User: How can a small helical binder cover a greasy patch that is bordered by arginines? That is the problem at this site on a Streptomyces chorismate mutase.

Target: MNTTATTVAPTTPAAPATAVTTGAAGAAGAARTAPDAPDGGPKTVIAAERARIDALDARIIALVRDRMEVSEAIQRVRIESGGRRVHLAREMEILDHYSRELGGAGRDLAMTLLRLCRGH

Starting binder: NEEEEKEKKQEKTLKYMILLAKNLKEQINENGVSESWYEDYKDMVKEIKDYAKKMGGKGMIILKIYFN

Computed backbone of the complex, before any changes:
Amino acid sequence: MNTTATTVAPTTPAAPATAVTTGAAGAAGAARTAPDAPDGGPKTVIAAERARIDALDARIIALVRDRMEVSEAIQRVRIESGGRRVHLAREMEILDHYSRELGGAGRDLAMTLLRLCRGH
Amino acid sequence: NEEEEKEKKQEKTLKYMILLAKNLKEQINENGVSESWYEDYKDMVKEIKDYAKKMGGKGMIILKIYFN
Repeated sequence: MNTTATTVAPTTPAAPATAVTTGAAGAAGAARTAPDAPDGGPKTVIAAERARIDALDARIIALVRDRMEVSEAIQRVRIESGGRRVHLAREMEILDHYSRELGGAGRDLAMTLLRLCRGH
Repeated sequence: NEEEEKEKKQEKTLKYMILLAKNLKEQINENGVSESWYEDYKDMVKEIKDYAKKMGGKGMIILKIYFN
């Protein structure tokens, strides 16, 4: 496993970029190396961005589960009070909010969230 | 102009209501849910029909197009 490492890696050391020529013998300069990019720039960047996507997806899923719990709690209170499980005006507000922020795809997302949050 | 914009908002509202009713009905059909779910659906449909009646003939046309 090649985690990003802060190293003077033994990858093909850059040719001495210029002889660090001072009148003194070989002043040692730290070779500047790219932090571990074993397969080249674009593939490494894509892999990094995919890891960020995975992390965002984990957060989104957790938020959806939290929303489901909150919705269940509200529903329980409403049913215990003799009310209905589904409230059209509230669901309309949610659809409109998502549509304003994310467009038609956002409305479709909200429809799915409402379905999940209604439970069984 | 002002009346025209009000009509557009009413049409959007009615279409969203119908989408929500279909979404709930699909959930009911797929999940085998309790009687209270079906009562919620019937209440939602009544609200939608009442809203469409208040809009007049245009609302009734929208019901036919989108609820069938």

Expert: It has to bury leucines and methionines while accommodating charged groups that are costly to take out of water. Every structure and binding verdict here is predicted, and none is measured. The binder has 68 residues, and all target residues we discuss carry higher numbers. Each mutant is compared with the reference, the best design so far.

User: What does L20P do? The binder's Leu20, in helix 1, rests against the target's Leu88, Glu91, Met92, Leu95 and Met111.

Expert: It brings a large predicted loss, and the model cannot place the binder reliably. Proline probably distorts the helix as well as removing a central hydrophobic side chain.

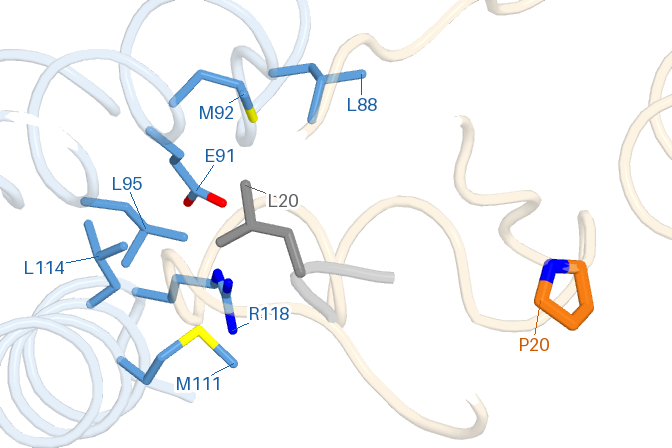
L20P overlaid on the earlier pose near Met92, Leu95 and Met111, with the old side chain gray, the new one orange and target residues blue. Throughout, dashed lines are the polar contacts of just the one model drawn; only those that persist from model to model count as bonds in the text.

User: What about Q27W with W37Y? Gln27, in helix 1, lies against Arg115 and Arg118, hydrogen-bonding to Arg118 and the backbone of Arg115 and Gly119. Trp37, in helix 2, covers Arg85, Arg118, Gly119 and His120.

Expert: The mutant ranks about level, so the reference stays. Trp27 keeps the packing without the hydrogen bonds, while Tyr37 touches Val86 and bonds to Gln75 and the Arg118 backbone. New contacts may offset lost ones.

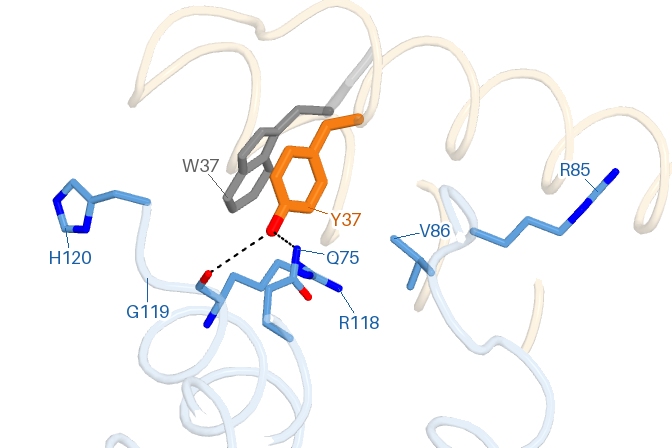
W37Y with target Gln75, Val86 and Arg118.

User: And Y16N? Tyr16, in helix 1, contacts Met92, Leu95 and Arg107 and hydrogen-bonds to Ser99.

Expert: Predicted affinity rises, and this becomes the reference. Asn16 still touches Met92 and now hydrogen-bonds to Arg107. A smaller polar residue may suit this edge of the patch better than a ring.

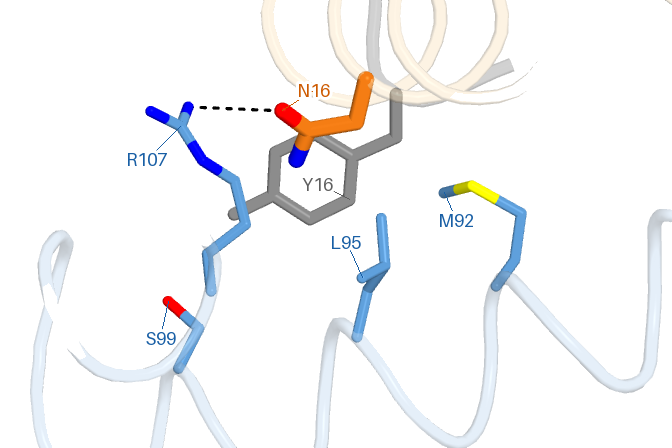
Y16N with target Met92, Leu95, Ser99 and Arg107.

User: How about N16Q with D43F? Asn16 has those contacts, and Asp43, in helix 2, forms a salt bridge with Arg84.

Expert: The prediction hardly moves, and neither is kept. Gln16 touches Met92 and Phe43 leans on Arg84. Both polar links disappear, suggesting that neither is essential, though new contacts elsewhere could compensate.

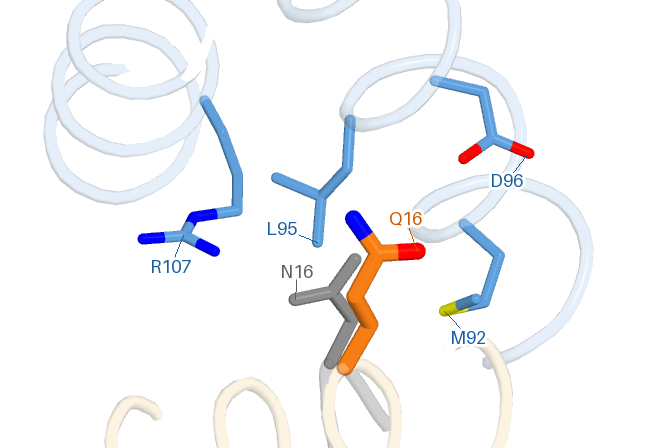
N16Q with target Met92 and Arg107.

User: What of N23D with D40S? Asn23, in helix 1, touches Met111 and hydrogen-bonds to Arg118. Asp40, in helix 2, touches Arg84 and bonds to the Arg85 backbone.

Expert: This is a predicted gain, and both enter the reference. Asp23 keeps Met111 and forms salt bridges with Arg115 and Arg118, while Ser40 bonds to the backbone of Arg85 and Val86. Charge pairing is a plausible cause, but the two mutations' effects cannot be separated.

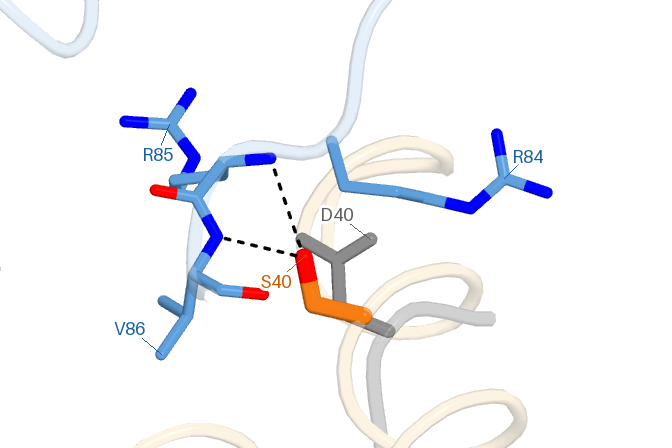
D40S with target Arg84, Arg85 and Val86.

User: And L19Y? Leu19, in helix 1, lies against Arg107 and Met111.

Expert: It is expected to hurt. Tyr19 retains only Met111, perhaps because its rigid ring fits less well beside Arg107.

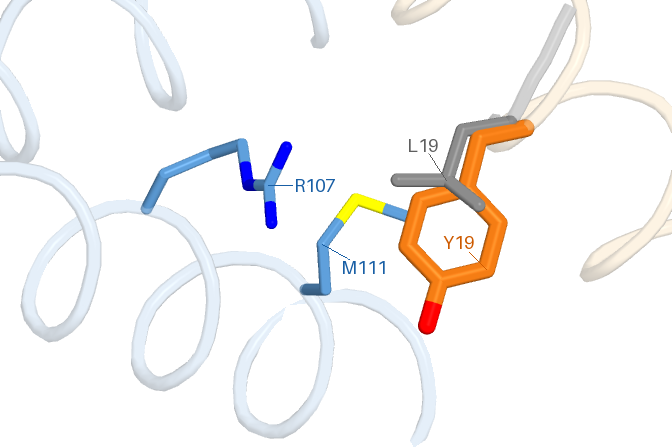
L19Y with target Arg107 and Met111.

User: What happens with E30L and S36Q? Glu30, in helix 1, pairs with Arg115, and Ser36, in helix 2, hydrogen-bonds to Arg85.

Expert: The mutant ranks lower. Leu30 finds no lasting partner, and Gln36 rests on Ile79 instead. Giving up polar links to the arginines probably costs more than that packing returns.

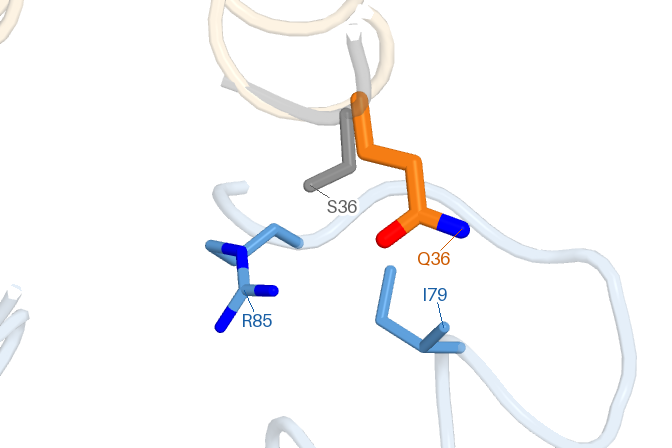
S36Q with target Ile79 and Arg85.

User: How about L20A with Q27S? Leu20 sits in the hydrophobic patch, and Gln27 engages Arg115, Arg118 and Gly119.

Expert: Predicted affinity falls sharply. Ala20 only grazes the patch, Ser27 keeps just a hydrogen bond to Arg118, and Glu30 loses its salt bridge. Both replacements look too short to fill their places.

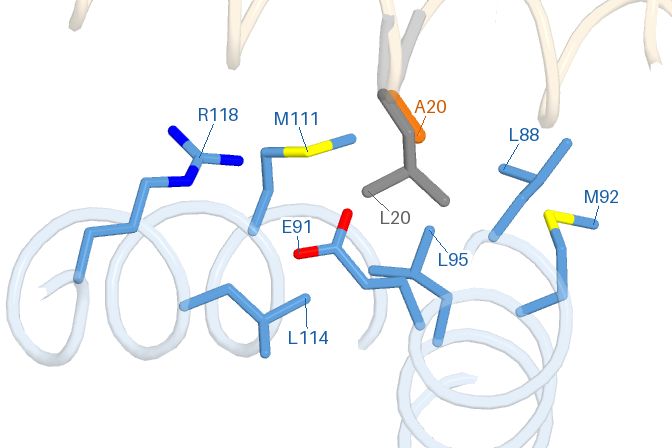
L20A with target Leu88, Glu91, Met92, Leu95 and Met111.

User: And L19M with L24A? Leu19 contacts Arg107 and Met111, while Leu24, also in helix 1, rests on Arg118.

Expert: By the model, this mutant is far less likely to bind. Met19 keeps both partners, but Ala24 scarcely reaches Arg118. Lost bulk at 24 is a reasonable suspect, though it is not tested alone.

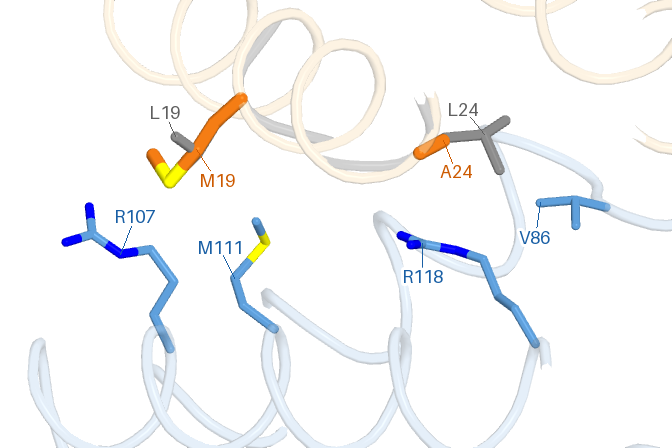
L19M and L24A with target Val86, Arg107, Met111 and Arg118.

User: What about M17D with W37I? Met17, in helix 1, touches Leu88 and Met92, and Trp37 spans Arg85 and Arg118 through His120.

Expert: The predicted loss is large, and no dependable binding arrangement emerges. A charge against hydrophobic residues and the removal of a broad ring could each be responsible.

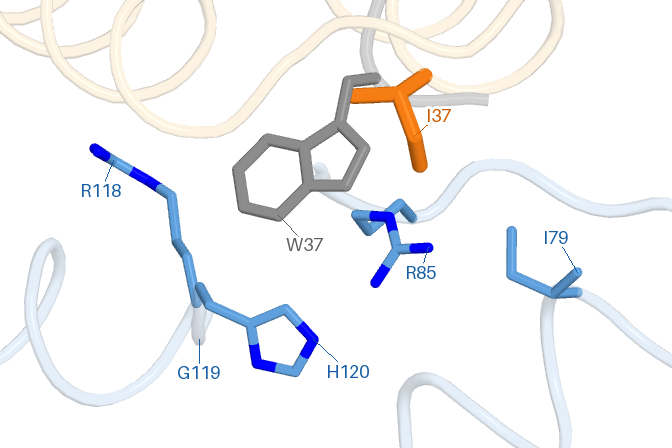
W37I overlaid on the earlier pose, with target Arg85, Arg118 and His120.

User: What do S36D and D43Q do? Ser36 hydrogen-bonds to Arg85, and Asp43 pairs with Arg84.

Expert: Together they are expected to help, and both join the reference. Asp36 forms a salt bridge with Arg85 and touches Ile79, while Gln43 stays against Arg84 without a charge pair. The negative charge may be more useful at 36, although neither mutation is isolated.

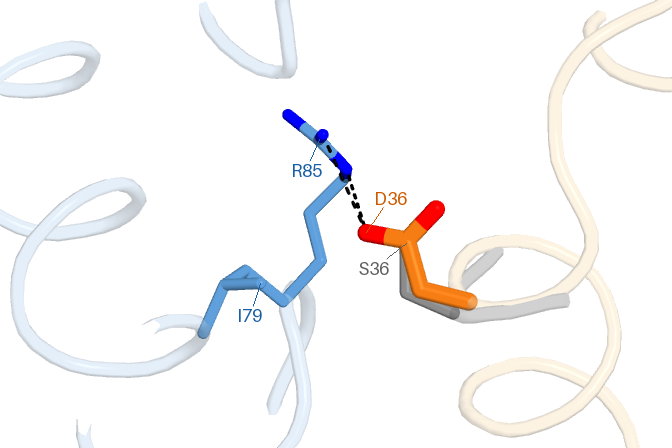
S36D with target Ile79 and Arg85.

User: And D23S with W37A? Asp23 touches Met111 and bridges Arg115 and Arg118, while Trp37 covers Arg85 and the target's C-terminal end.

Expert: The mutant ranks far lower. Ser23 manages only a hydrogen bond to Arg118, and Ala37 just brushes Arg85. Lost charge pairing and lost surface coverage may both contribute.

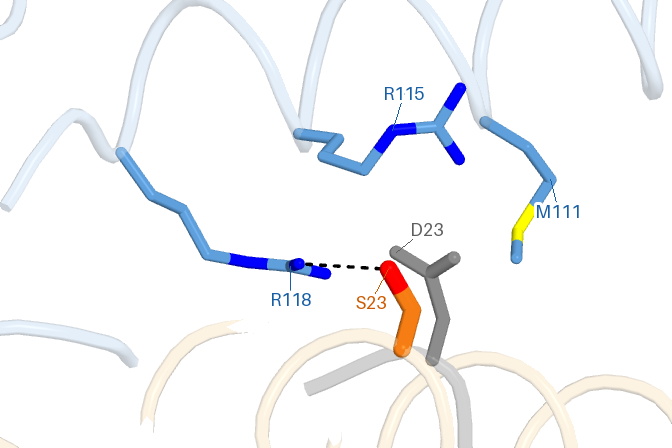
D23S with target Met111, Arg115 and Arg118.

User: What about D23P with W37D, starting from those same contacts?

Expert: Predicted affinity falls steeply. Pro23 merely touches Arg115, and Asp37 pairs with Arg85. That salt bridge apparently cannot make up for the missing ring, Asp23's lost bridges and a proline within a helix.

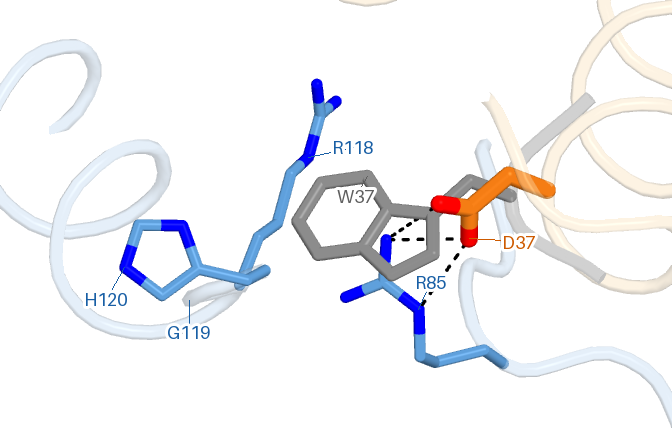
W37D with target Arg85, Arg118, Gly119 and His120.

User: How about E30G with D36Y? Glu30 pairs with Arg115, and Asp36 pairs with Arg85 beside Ile79.

Expert: They are expected to hurt badly. Gly30 makes no stable contact, and Tyr36 keeps only Ile79. The lost salt bridges are a likely cause, and glycine may also loosen the helix.

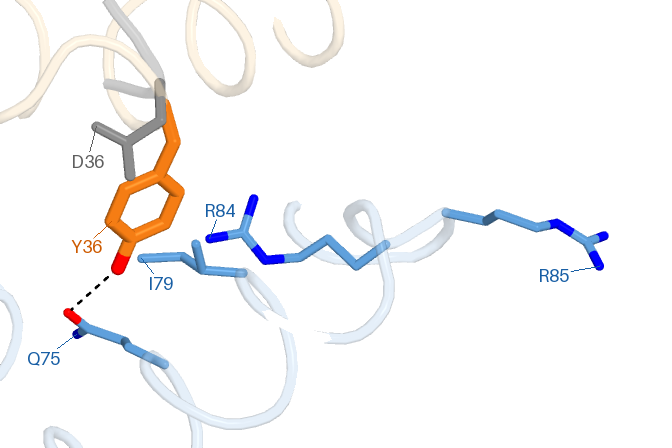
D36Y with target Ile79 and Arg85.

User: And E30D, changing the glutamate that pairs with Arg115?

Expert: Predicted affinity is essentially unchanged, so Glu30 stays. Asp30 makes the same salt bridge, suggesting that charge matters more than length here.

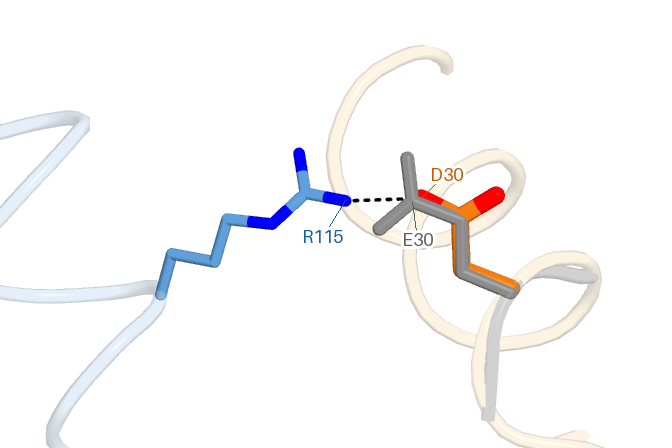
E30D with target Arg115.

User: What of K12R with Q27R? Lys12, in helix 1, grazes Ser99, while Gln27 lies against Arg115 and Arg118 and hydrogen-bonds with both.

Expert: The result is a large predicted loss. Arg12 has no persistent partner, Arg27 shifts to His120, and the binder's Glu26 and Glu30 both lose Arg115. Positive charge among the target's arginines probably disrupts this network.

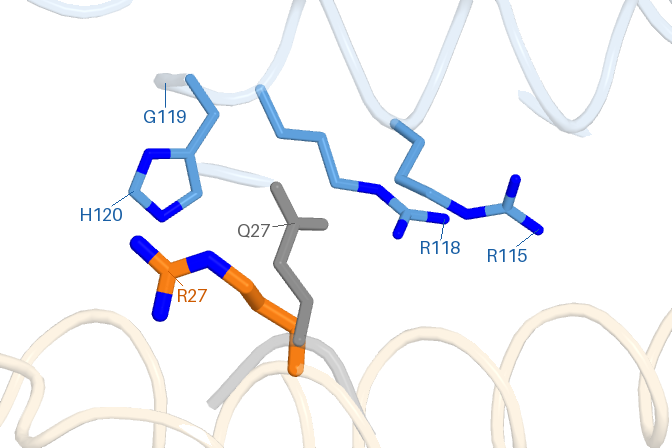
Q27R with target Arg115, Arg118 and His120.

User: And L24K with E26N? Leu24 touches Val86 and Arg118, and Glu26, on the same helix, pairs with Arg115.

Expert: Binding is much less likely by the model, which finds no trustworthy pose. Lysine may be hard to bury beside Arg118, and asparagine removes an acidic partner for Arg115.

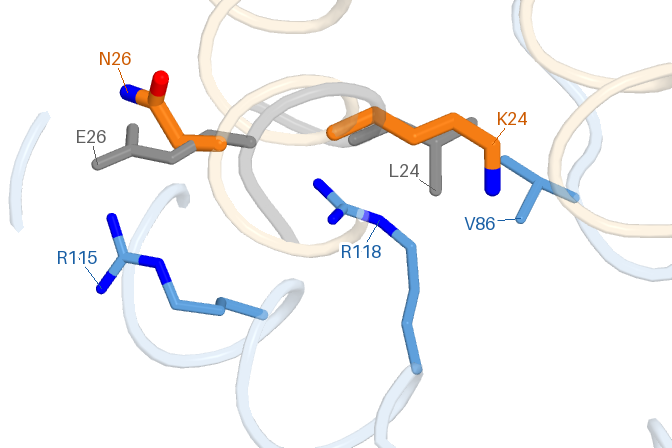
L24K and E26N with target Val86, Arg115 and Arg118.

User: What does Q27A do? Gln27 rests on Arg115 and Arg118, bonding to the first one's backbone and to the second.

Expert: It ranks far lower. Ala27 makes only glancing contact with His120. Since tryptophan is tolerated here alongside W37Y without those hydrogen bonds, lost packing may matter at least as much as lost bonding.

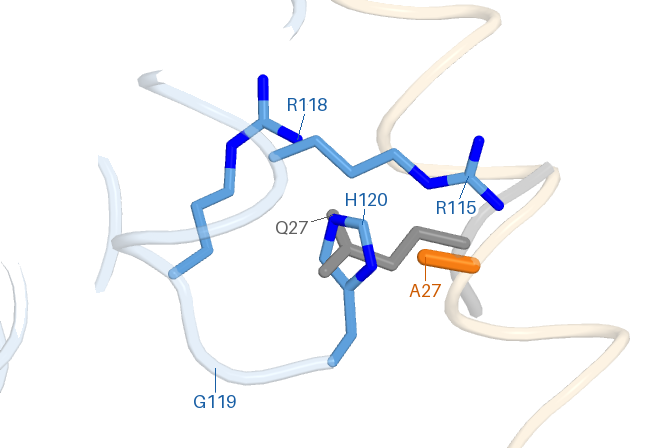
Q27A with target Arg115, Arg118 and His120.

User: How about D23F with L24M? Asp23 touches Met111 and bridges Arg115 and Arg118, and Leu24 contacts Val86 and Arg118.

Expert: Predicted affinity falls a long way. Phe23 keeps only Met111, and Met24 only Val86. Hydrophobic contact alone seems a poor substitute for engaging the arginines.

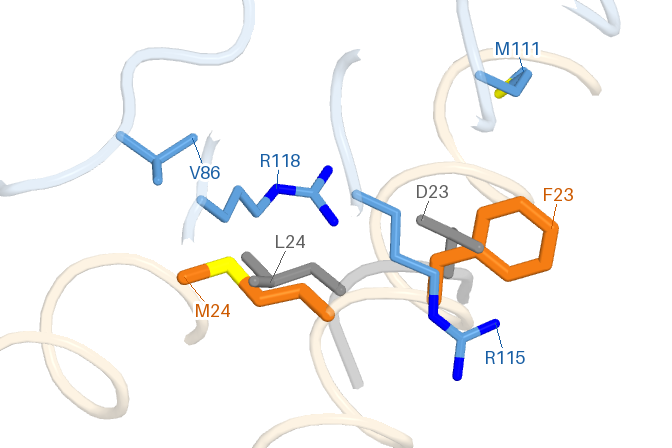
D23F and L24M with target Val86, Met111, Arg115 and Arg118.

User: Which design is best overall?

Expert: The reference carrying Y16N, N23D, S36D, D40S and D43Q ranks far higher than the start, with a confidently predicted interface.

Final binder: NEEEEKEKKQEKTLKNMILLAKDLKEQINENGVSEDWYESYKQMVKEIKDYAKKMGGKGMIILKIYFN

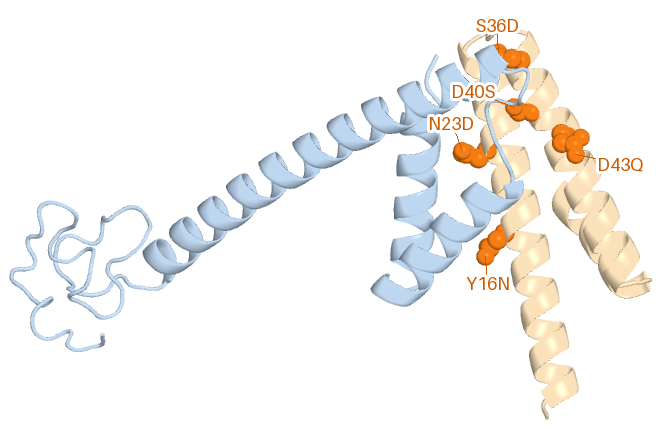
The final complex, with the target pale blue, the binder pale orange and side chains that differ from the start as orange spheres.

User: So what does this target want from a binder?

Expert: The predictions favor a hydrophobic center with acids around it. On helix 1, Met17, Leu19, Leu20 and Leu24 cover the target's nonpolar surface, with single mutations supporting leucine at 19 and 20. Asp23, Glu26 and either acid at 30 meet Arg115, and Asp23 also reaches Arg118. Position 27 appears to need an uncharged side chain large enough to lie against those arginines, such as glutamine, while 16 prefers a small amide to tyrosine.

On helix 2, they favor aspartate at 36 facing Arg85, an aromatic ring at 37, and serine at 40 against the target's backbone, though that evidence comes from paired mutations. An acid at 43 seems dispensable. They argue against proline or glycine in helix 1, shrinking the side chains at 20, 24, 27 or 37, burying charge in the hydrophobic center, and placing positive residues beside Arg115 and Arg118.